Designing an antibody Fv against Nob1

The target is the PINc domain of endoribonuclease Nob1 from Methanocaldococcus jannaschii.

Target sequence (residues cited without a prefix): VLDASAIIHGYNPIIEEGEHYTTPEVLEEIESKKIIVEQALDFGKLKIMSPNREYIKKVEEVVKKTGDNLSQQDIGVLALALNLNAILYTDDYGIQNVAKKLNIEVR

Starting Fv (heavy chain H: and light chain L:, each numbered sequentially): VH: EVQLVESGGGLVQPGRSLRLSCTASGFTFSKYAIDWVRQAPGKGLEWVAEIESEATGYHTEYAESVKGRFTISRDDSKSIVYLQMNSLRTEDTALYYCTRLYKFKERYYFSFALDVWGKGTTVTVSS VL: DIQMTQSPSSVSASVGDRVTITCRASQSISGYLNWYQQKPGKAPKLLIYKASTLQSGVPSRFSGSGSGTDFTLTISSLQPEDFASYFCQQDDDLRLTFGGGTKVEME

The predicted pose of the binder on its target:
């Protein structure tokens, strides 16, 4: 699962191994790199998905306990990573802290 | 205009089956979760089932009272949700509403509420 | 499942009265509570979501408060169109549950 920070800082799903995922909210946030994202979608290397409510609620519960200030977009990528049991790519320390509590692998 | 219109209600004997339909218009149907809520005569509201959007893989949830007997499904190409009700019991007698689960954009949390309701379709299960 | 207990079950009131309805959850639901109005013979209508946020088009005489287990809907000055039934509903769990309802009737 790709957070906006990973894409902005040069992660390219076209050249990386495996299937990649992100949320609609991440796509709305990205101003740069839109061509790379569109190509990755067209090549089937990136898929847009939303987490179901179960995983959203699990993440929100942890965020309340840690006191981190995460946006809906941040909660969405954490929830999707948990939902898919996938690796989360992000440079955001707040996201990394919550991911650790949820046993989500971060890179 | 955002609308949900239910149909398929009627009078049936216990143990029989009935299929309800809910037709949506005025919004991007495939983007939203759709729920069924029922109201027995003179009683309160009871949530029955939900089917989530295509993006979530059409995940479903059921109230314990109907799990195993009812099946919710959707056809996004027709903007229709179905509720297949098997092994009907007299306690299933109610007005059945189709409703849209709306995800509100909040700064820090997801908030969900049933923001659009149909007029309902009546199901009567009686000997 | 999370049980929602509303009180009172009914209240007789006059136009201009302040009406207060309470809702108690069987466990903490944080602020994940919605309020609905149902007029006789009509479908329910969303009034308040997230415990205290008014839905678009809802008059300011309606207000919601509370967090955790105890929640309140207040109508500051009852109007003729407010004679109806009111329901609370939690969206903390995947399985949504409603309170038993409160009927507001003309005295």
């Amino acid at each position: 699962v790709l957070d906006a920070s990973a894409i902005i800082h040069g992660y390219n799903p076209i050249i990386e191994e495996g299937e990649h995922y992100t949320t609609p909210e991440v796509l709305e946030e990205i101003e740069s790199k839109k061509i790379i994202v569109e190509q990755a979608l067209d090549f089937g290397k990136l898929k847009i998905m939303s987490p179901n409510r179960e995983y959203i609620k699990k993440v929100e519960e942890v965020v309340k306990k840690t006191g981190d200030n995460l946006s809906q977009q941040d909660i969405g990528v954490l929830a999707l990573a948990l939902n898919l049991n996938a690796i989360l790519y992000t440079d955001d320390y707040g996201i990394q802290n919550v991911a650790k509590k949820l046993n989500i692998e971060v890179r | 205009e955002v609308q949900l219109v239910e149909s398929g209600g009627g009078l049936v004997q216990p143990g029989r089956s009935l299929r309800l339909s809910c037709t949506a218009s005025g919004f991007t149907f495939s983007k939203y979760a759709i729920d069924w809520v029922r109201q027995a005569p003179g009683k309160g509201l009871e949530w029955v089932a939900e089917i989530e959007s295509e993006a979530t893989g059409y995940h479903t949830e059921y109230a314990e009272s109907v799990k195993g007997r009812f099946t919710i499904s959707r056809d996004d190409s027709k903007s229709i949700v179905y509720l297949q009700m098997n092994s009907l019991r007299t306690e299933d007698t109610a007005l059945y509403y189709c409703t849209r689960l709306y995800k509100f954009k909040e700064r820090y949390y997801f908030s969900f509420a049933l923001d659009v309701w149909g007029k309902g379709t009546t199901v009567t299960v009686s000997s | 499942d999370i049980q929602m207990t509303q009180s009172p079950s009914s209240v007789s009131a006059s136009v201009g009265d302040r009406v207060t309805i309470t809702c108690r959850a069987s466990q903490s639901i944080s602020g994940y509570l919605n309020w609905y109005q149902q007029k006789p013979g009509k479908a329910p209508k969303l009034l308040i979501y997230k415990a205290s946020t008014l839905q678009s088009g809802v008059p300011s005489r309606f207000s919601g408060s509370g967090s955790g287990t105890d929640f309140t809907l207040t109508i500051s000055s009852l109007q003729p169109e407010d004679f109806a039934s009111y329901f609370c509903q939690q969206d903390d769990d995947l399985r949504l549950t409603f309170g038993g309802g409160t009927k507001v009737e003309m005295e």

All structures and binding outcomes here are computed predictions, not experimental measurements.

Problem: What does H:A55H/H:F112I/L:D91Y, spanning CDR-H2, CDR-H3 and CDR-L3, do to the starting design?

Solution: The mutant comes out behind in the prediction. Originally, H:A55 makes a backbone hydrogen bond with S50, H:F112 rests against R53, and the L:D91 backbone bonds to K57. The mutant cannot be placed reliably on the target, and no single replacement can be blamed.

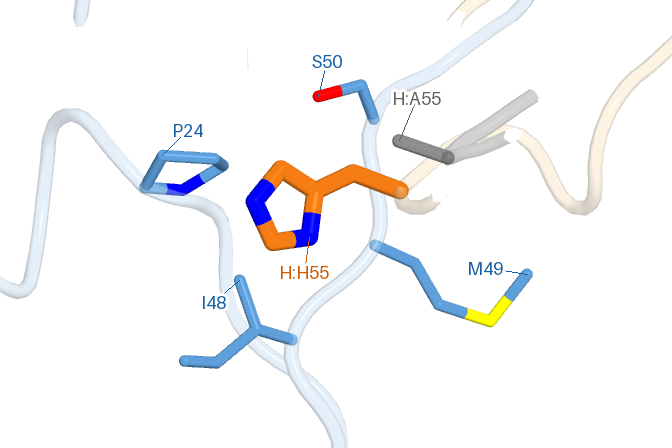
H:A55H near target P24, I48, M49 and S50, with the old side chain gray, the new one orange and target residues blue. The close-ups each come from a single predicted structure, whose polar contacts are dashed; a bond that most other predictions lack is treated as absent in the text.

Problem: Does removing a negative charge from CDR-H3 with H:E106N matter?

Solution: Predicted binding is about the same, so the starting design stays. Glutamate only grazes Q72, whereas asparagine bonds to it through the backbone. H:K105 gains a salt bridge to E25, but H:F104 loses its bond to Q72, so the changes may offset each other.

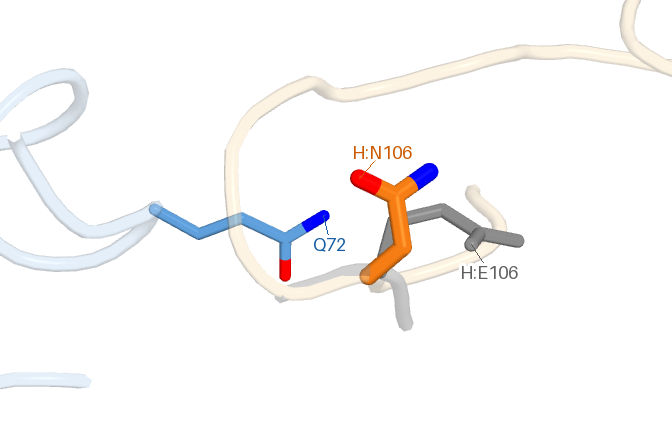
H:E106N beside target Q72.

Problem: What about H:A55I/H:F110Y, which adds bulk to CDR-H2 and a hydroxyl to CDR-H3?

Solution: This mutant is expected to be a weaker binder. In the starting design, H:A55 pairs with the S50 backbone and H:F110 nestles among I56, Q72 and I75. The new binding geometry is too uncertain to show which replacement is responsible.

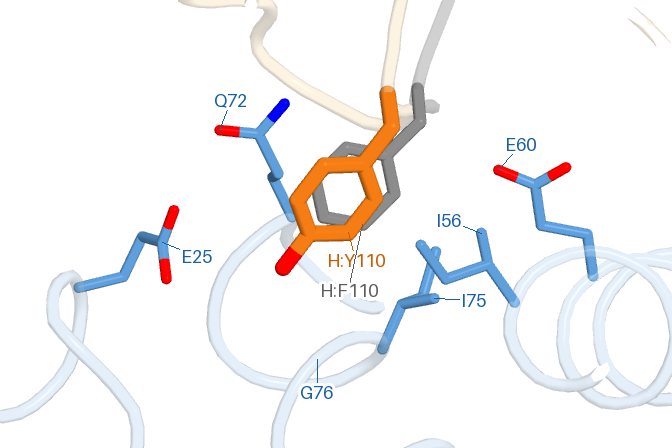
H:F110Y among target E25, I56, E60, Q72, I75 and G76.

Problem: H:F112V/L:D92Y takes a ring out of CDR-H3 and puts one into CDR-L3. How does it fare?

Solution: The pair is predicted to destabilize the complex. It removes the ring lying against R53 and enlarges a residue that only skims K57. Either could matter, and there is no dependable structure to separate them.

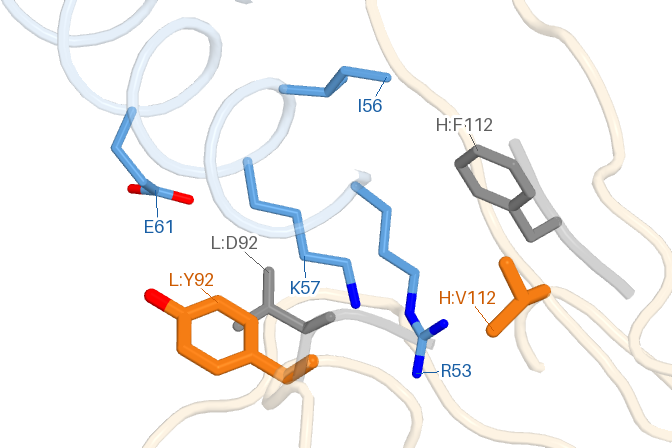
H:F112V/L:D92Y with target R53, I56, K57 and E61.

Problem: What happens with H:F112I alone?

Solution: It comes out behind in the prediction, with no reliable placement. Isoleucine remains hydrophobic but lacks the flat aromatic face that suits an arginine such as R53. Every mutant lacking this ring has fallen behind, which suggests that hydrophobicity alone is insufficient here.

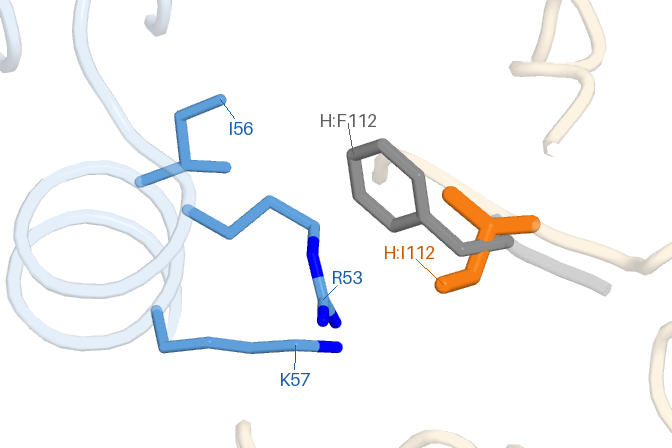
H:F112I near target R53, I56 and K57.

Problem: Suppose two CDR-H3 neighbors trade a hydroxyl, as in H:Y109F/H:F110Y. What follows?

Solution: The mutant comes out slightly ahead in the prediction and becomes the best design so far. H:F109 still lies against E60 and K64 and now reaches V63 and I75, nonpolar partners suited to a plain ring. H:Y110 keeps its packing and adds a hydrogen bond to the Q72 backbone, while H:K105 gains a salt bridge to E28. Since tyrosine is tolerated here, H:A55I becomes the likelier culprit in H:A55I/H:F110Y.

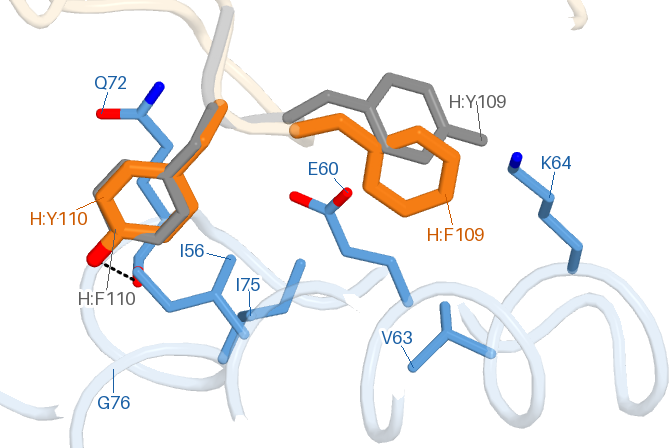
H:Y109F/H:F110Y with target I56, E60, V63, K64, Q72, I75 and G76.

Problem: How does H:K105R, exchanging one positive CDR-H3 residue for another, affect this new design?

Solution: It is expected to be a far weaker binder. Lysine pairs with E28, but the arginine mutant has no trustworthy bound arrangement. The charge is unchanged, so the size or shape of the charged group may matter.

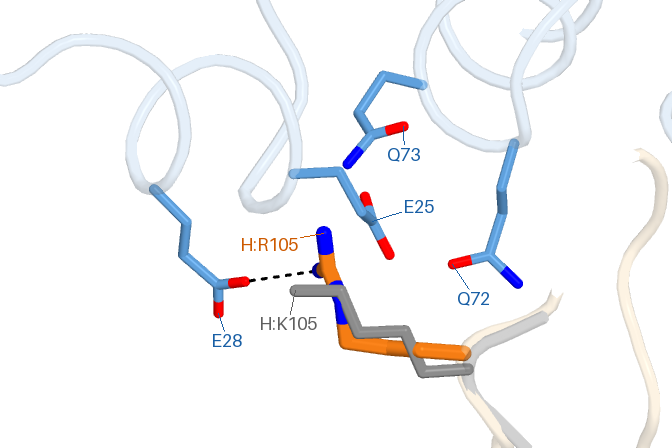
H:K105R near target E25, E28, Q72 and Q73.

Problem: What comes of H:T56N/H:E106G/L:D92S, which alters CDR-H2 and removes acids from CDR-H3 and CDR-L3?

Solution: The prediction puts it behind. H:N56 keeps threonine's contact with S50, reaches N52 and bonds to the P51 backbone. H:G106 makes a backbone bond to Q72, and L:S92 remains marginal at K57. However, the bond from H:A55 to S50 disappears, as does the packing of H:E52 against N52 and H:L101 against R53. These losses may outweigh the gains.

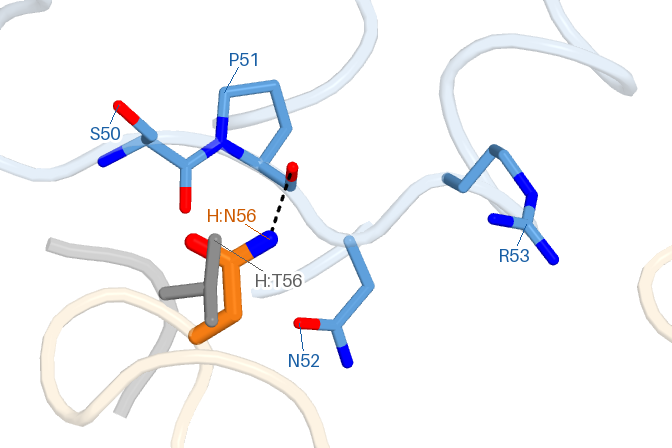
H:T56N with target S50, P51, N52 and R53.

Problem: What if L:L94G removes a side chain from CDR-L3?

Solution: This is predicted to destabilize the complex, and the binding geometry becomes uncertain. Leucine lies against R53 and E54 while its backbone bonds to R53. Glycine cannot supply that packing, and its flexibility may also loosen the loop.

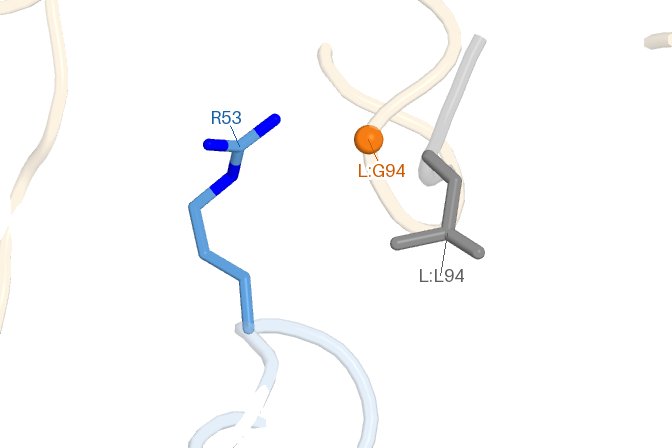
L:L94G near target R53, with the old binder superimposed on the new pose.

Problem: What does H:E106T, a small polar replacement in CDR-H3, bring?

Solution: It edges slightly ahead in the prediction and is carried forward. Threonine, like glutamate, only brushes Q72, though nearby H:Y108 gains a hydrogen bond to N69. Asparagine also removed the charge, without benefit in the starting design, so a subtle shift in loop shape is a plausible explanation.

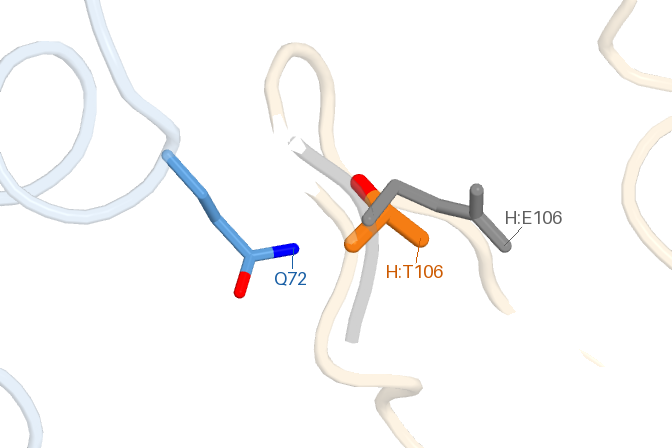
H:E106T beside target Q72.

Problem: How does the updated design respond to H:K105E/L:S30A, in CDR-H3 and CDR-L1?

Solution: The mutant falls far behind in the prediction and cannot be placed with confidence. An acid replaces the lysine paired with E28, and alanine removes the hydroxyl that bonded to K64. Repulsion from E28 is plausible and fits the earlier sensitivity of H:K105, but the two effects are not separated.

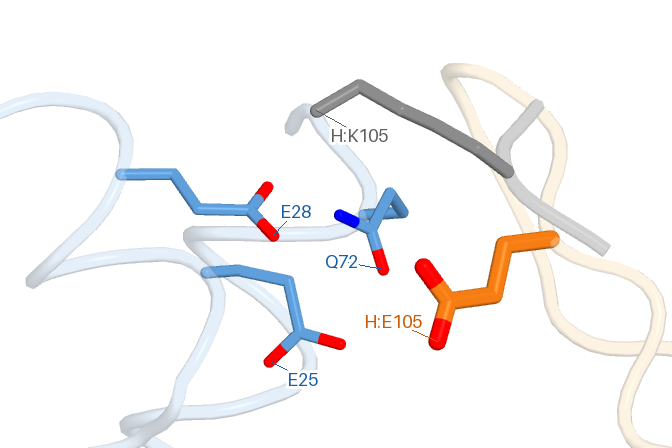
H:K105E near target E25, E28 and Q72.

Problem: H:T56V keeps a branched shape in CDR-H2 but swaps hydroxyl for methyl. Does it make a difference?

Solution: Yes, a weaker binder is expected. Valine retains S50 and adds N52, and H:E52 gains a salt bridge to R53. Yet H:L101 leaves R53, and H:Y108 trades its bonds to N69 and Q72 for one to the D68 backbone. Both mutants lacking H:T56 disturb contacts elsewhere, hinting that threonine helps seat the binder.

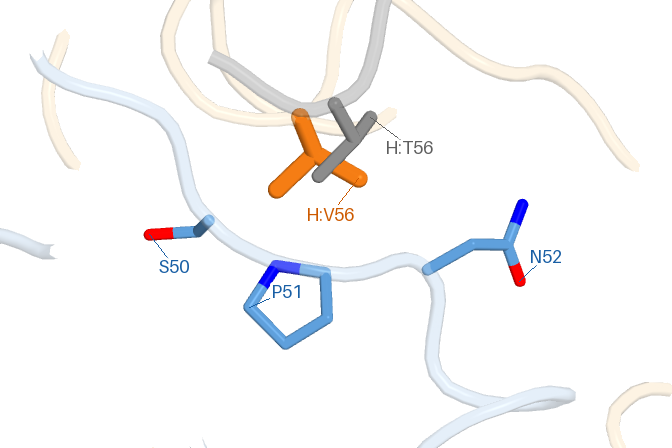
H:T56V with target S50, P51 and N52.

Problem: What if H:Y110F restores the original phenylalanine?

Solution: The prediction is essentially level, and tyrosine stays. The bond to the Q72 backbone goes, but the ring still fits against I56, Q72, I75 and G76. The ring therefore seems more important than its hydroxyl, and the earlier slight gain may owe more to H:Y109F.

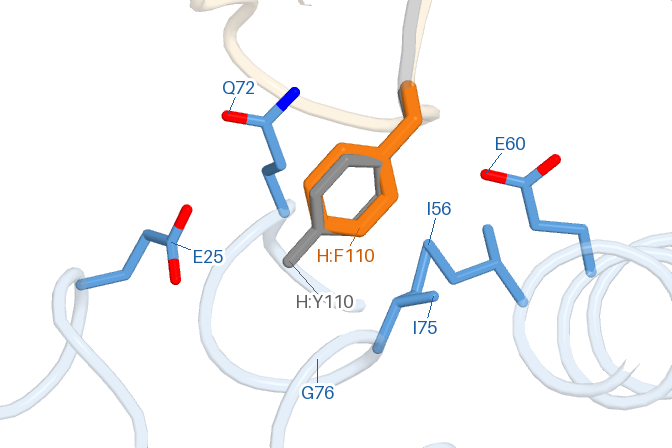
H:Y110F among target E25, I56, E60, Q72, I75 and G76.

Problem: What is the effect of L:Y32E, turning a CDR-L1 aromatic into an acid?

Solution: Predicted binding hardly changes, and the replacement is not kept. Tyrosine's hydrogen bond to E60 is lost, and glutamate makes only glancing contact with K57. Some heavy-chain contacts also vanish. The contacts do not explain the tie, though the bond to E60 appears dispensable.

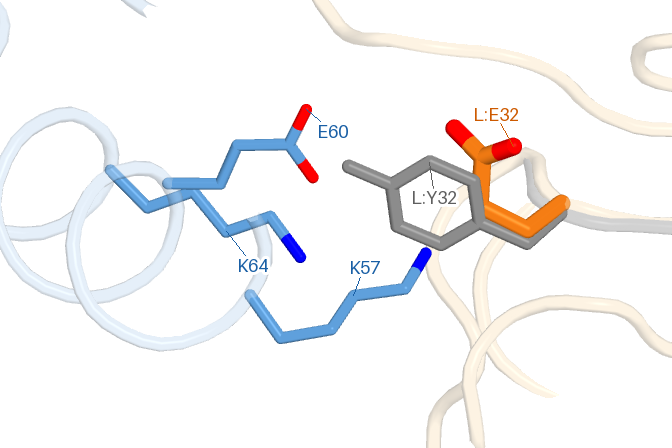
L:Y32E near target K57, E60 and K64.

Problem: Where does H:T106L/H:R107K/H:Y110F, entirely within CDR-H3, land?

Solution: It roughly ties in the prediction with the best design so far, which stays. H:L106 remains peripheral, H:K107 pairs with the Q72 backbone where arginine had only faint contact, and H:F110 keeps its packing while losing the hydroxyl's bond. A new salt bridge from H:K105 to E25 may help balance backbone bonds lost at H:A55 and H:F104.

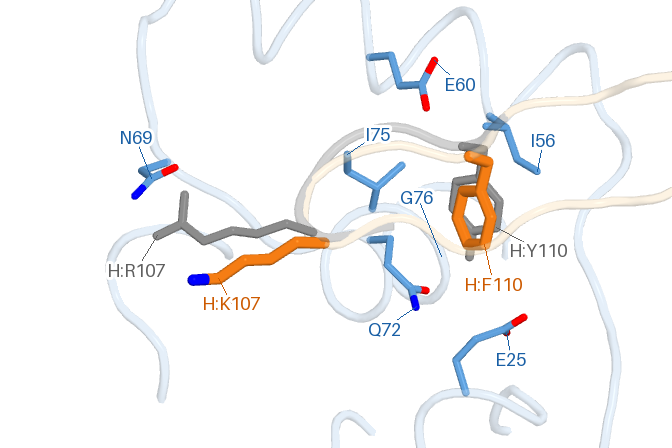
H:R107K/H:Y110F with target E25, I56, E60, N69, Q72, I75 and G76.

Problem: What about H:A55L/H:L101F/H:Y108H, which enlarges a CDR-H2 residue, adds one CDR-H3 ring and shrinks another?

Solution: The combination is predicted to stabilize the complex and becomes the best design so far. H:L55 keeps the backbone bond to S50 and shifts its packing from M49 and S50 to hydrophobic I48. H:F101 meets R53 as leucine did, now with an aromatic ring. H:H108 retains the bonds to N69 and Q72 and adds one to the L70 backbone, a fitting role for a compact polar ring. H:T106 also gains a bond to Q72, and the L:D91 backbone one to R53. Any of the replacements could contribute.

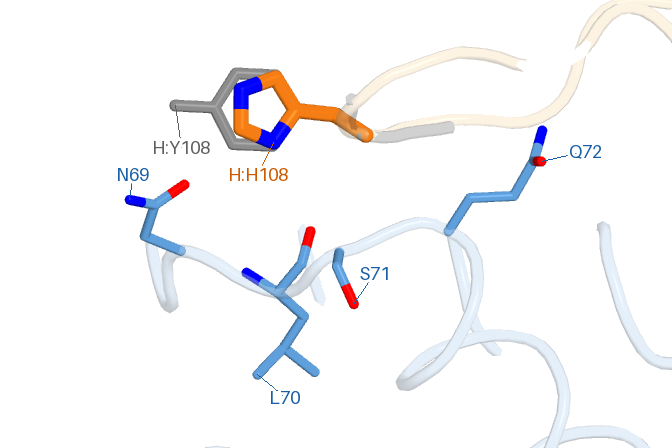
H:Y108H beside target N69, L70, S71 and Q72.

Problem: What happens when H:L55A/H:H108Y undoes two of those replacements and leaves H:F101?

Solution: The mutant comes out behind in the prediction. Alanine touches M49 instead of I48, and tyrosine keeps only the backbone bond to Q72, giving up N69 and L70. The salt bridge from H:K105 to E28 also goes. At least one of H:L55 and H:H108 appears to help, though this does not say which.

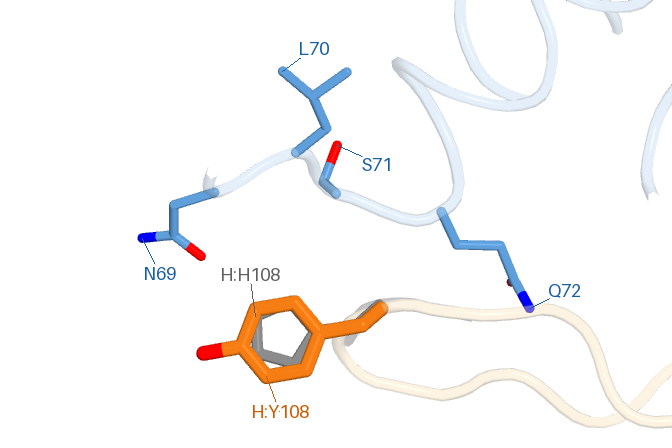
H:H108Y beside target N69, L70, S71 and Q72.

Problem: H:T106L/H:F109S makes one CDR-H3 position nonpolar and another polar. How does that compare?

Solution: It is expected to be a weaker binder. Leucine loses threonine's hydrogen bond to Q72, and serine scarcely reaches the target where phenylalanine covered E60, V63, K64 and I75. H:T106L appeared earlier in a neutral mutant, so the missing ring is the likelier cause, although it is not tested alone.

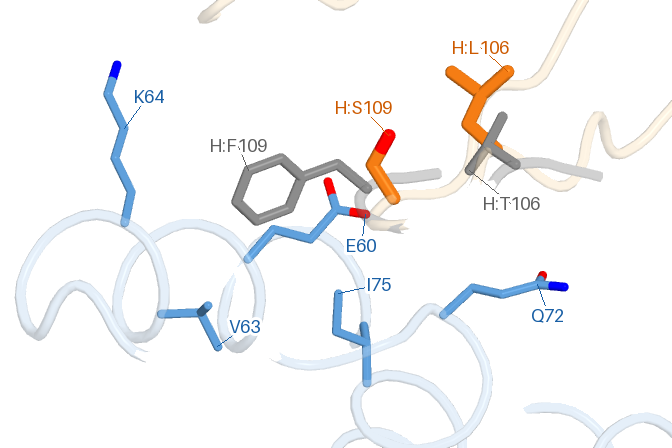
H:T106L/H:F109S with target E60, V63, K64, Q72 and I75.

The best design overall carries H:A55L/H:L101F/H:E106T/H:Y108H/H:Y109F/H:F110Y. It comes out far ahead of the starting design in the prediction, with moderate confidence in its modelled interface.

Final sequence: VH: EVQLVESGGGLVQPGRSLRLSCTASGFTFSKYAIDWVRQAPGKGLEWVAEIESELTGYHTEYAESVKGRFTISRDDSKSIVYLQMNSLRTEDTALYYCTRFYKFKTRHFYSFALDVWGKGTTVTVSS VL: DIQMTQSPSSVSASVGDRVTITCRASQSISGYLNWYQQKPGKAPKLLIYKASTLQSGVPSRFSGSGSGTDFTLTISSLQPEDFASYFCQQDDDLRLTFGGGTKVEME

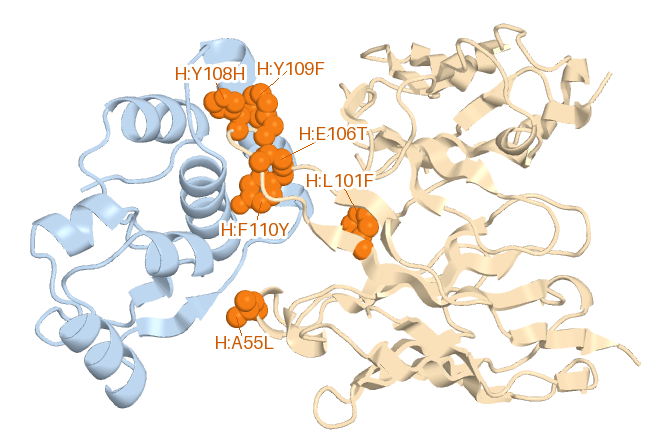
The final complex, with the target pale blue, the binder pale orange and side chains that differ from the start as orange spheres.

What, then, does this target want from a binder? The predictions favor an aromatic CDR-H3 laid against its helices: H:F109 over V63 and I75, tyrosine or phenylalanine at H:110 among I56, Q72, I75 and G76, and H:F112 against R53, which H:F101 and L:L94 also contact. Lysines suit the acidic patch, with H:K103 facing E25 and H:K105 facing E28.

Around that core, the predictions favor threonine at H:56 and H:106 and, taken together, leucine at H:55 beside I48 and histidine at H:108 bonding to N69 and L70. They tolerate losing the H:Y110 hydroxyl or the bond from L:Y32 to E60. They argue against branched aliphatic residues at H:112, glycine at L:94, valine at H:56, probably a small polar residue at H:109, and above all replacing H:K105, even with arginine.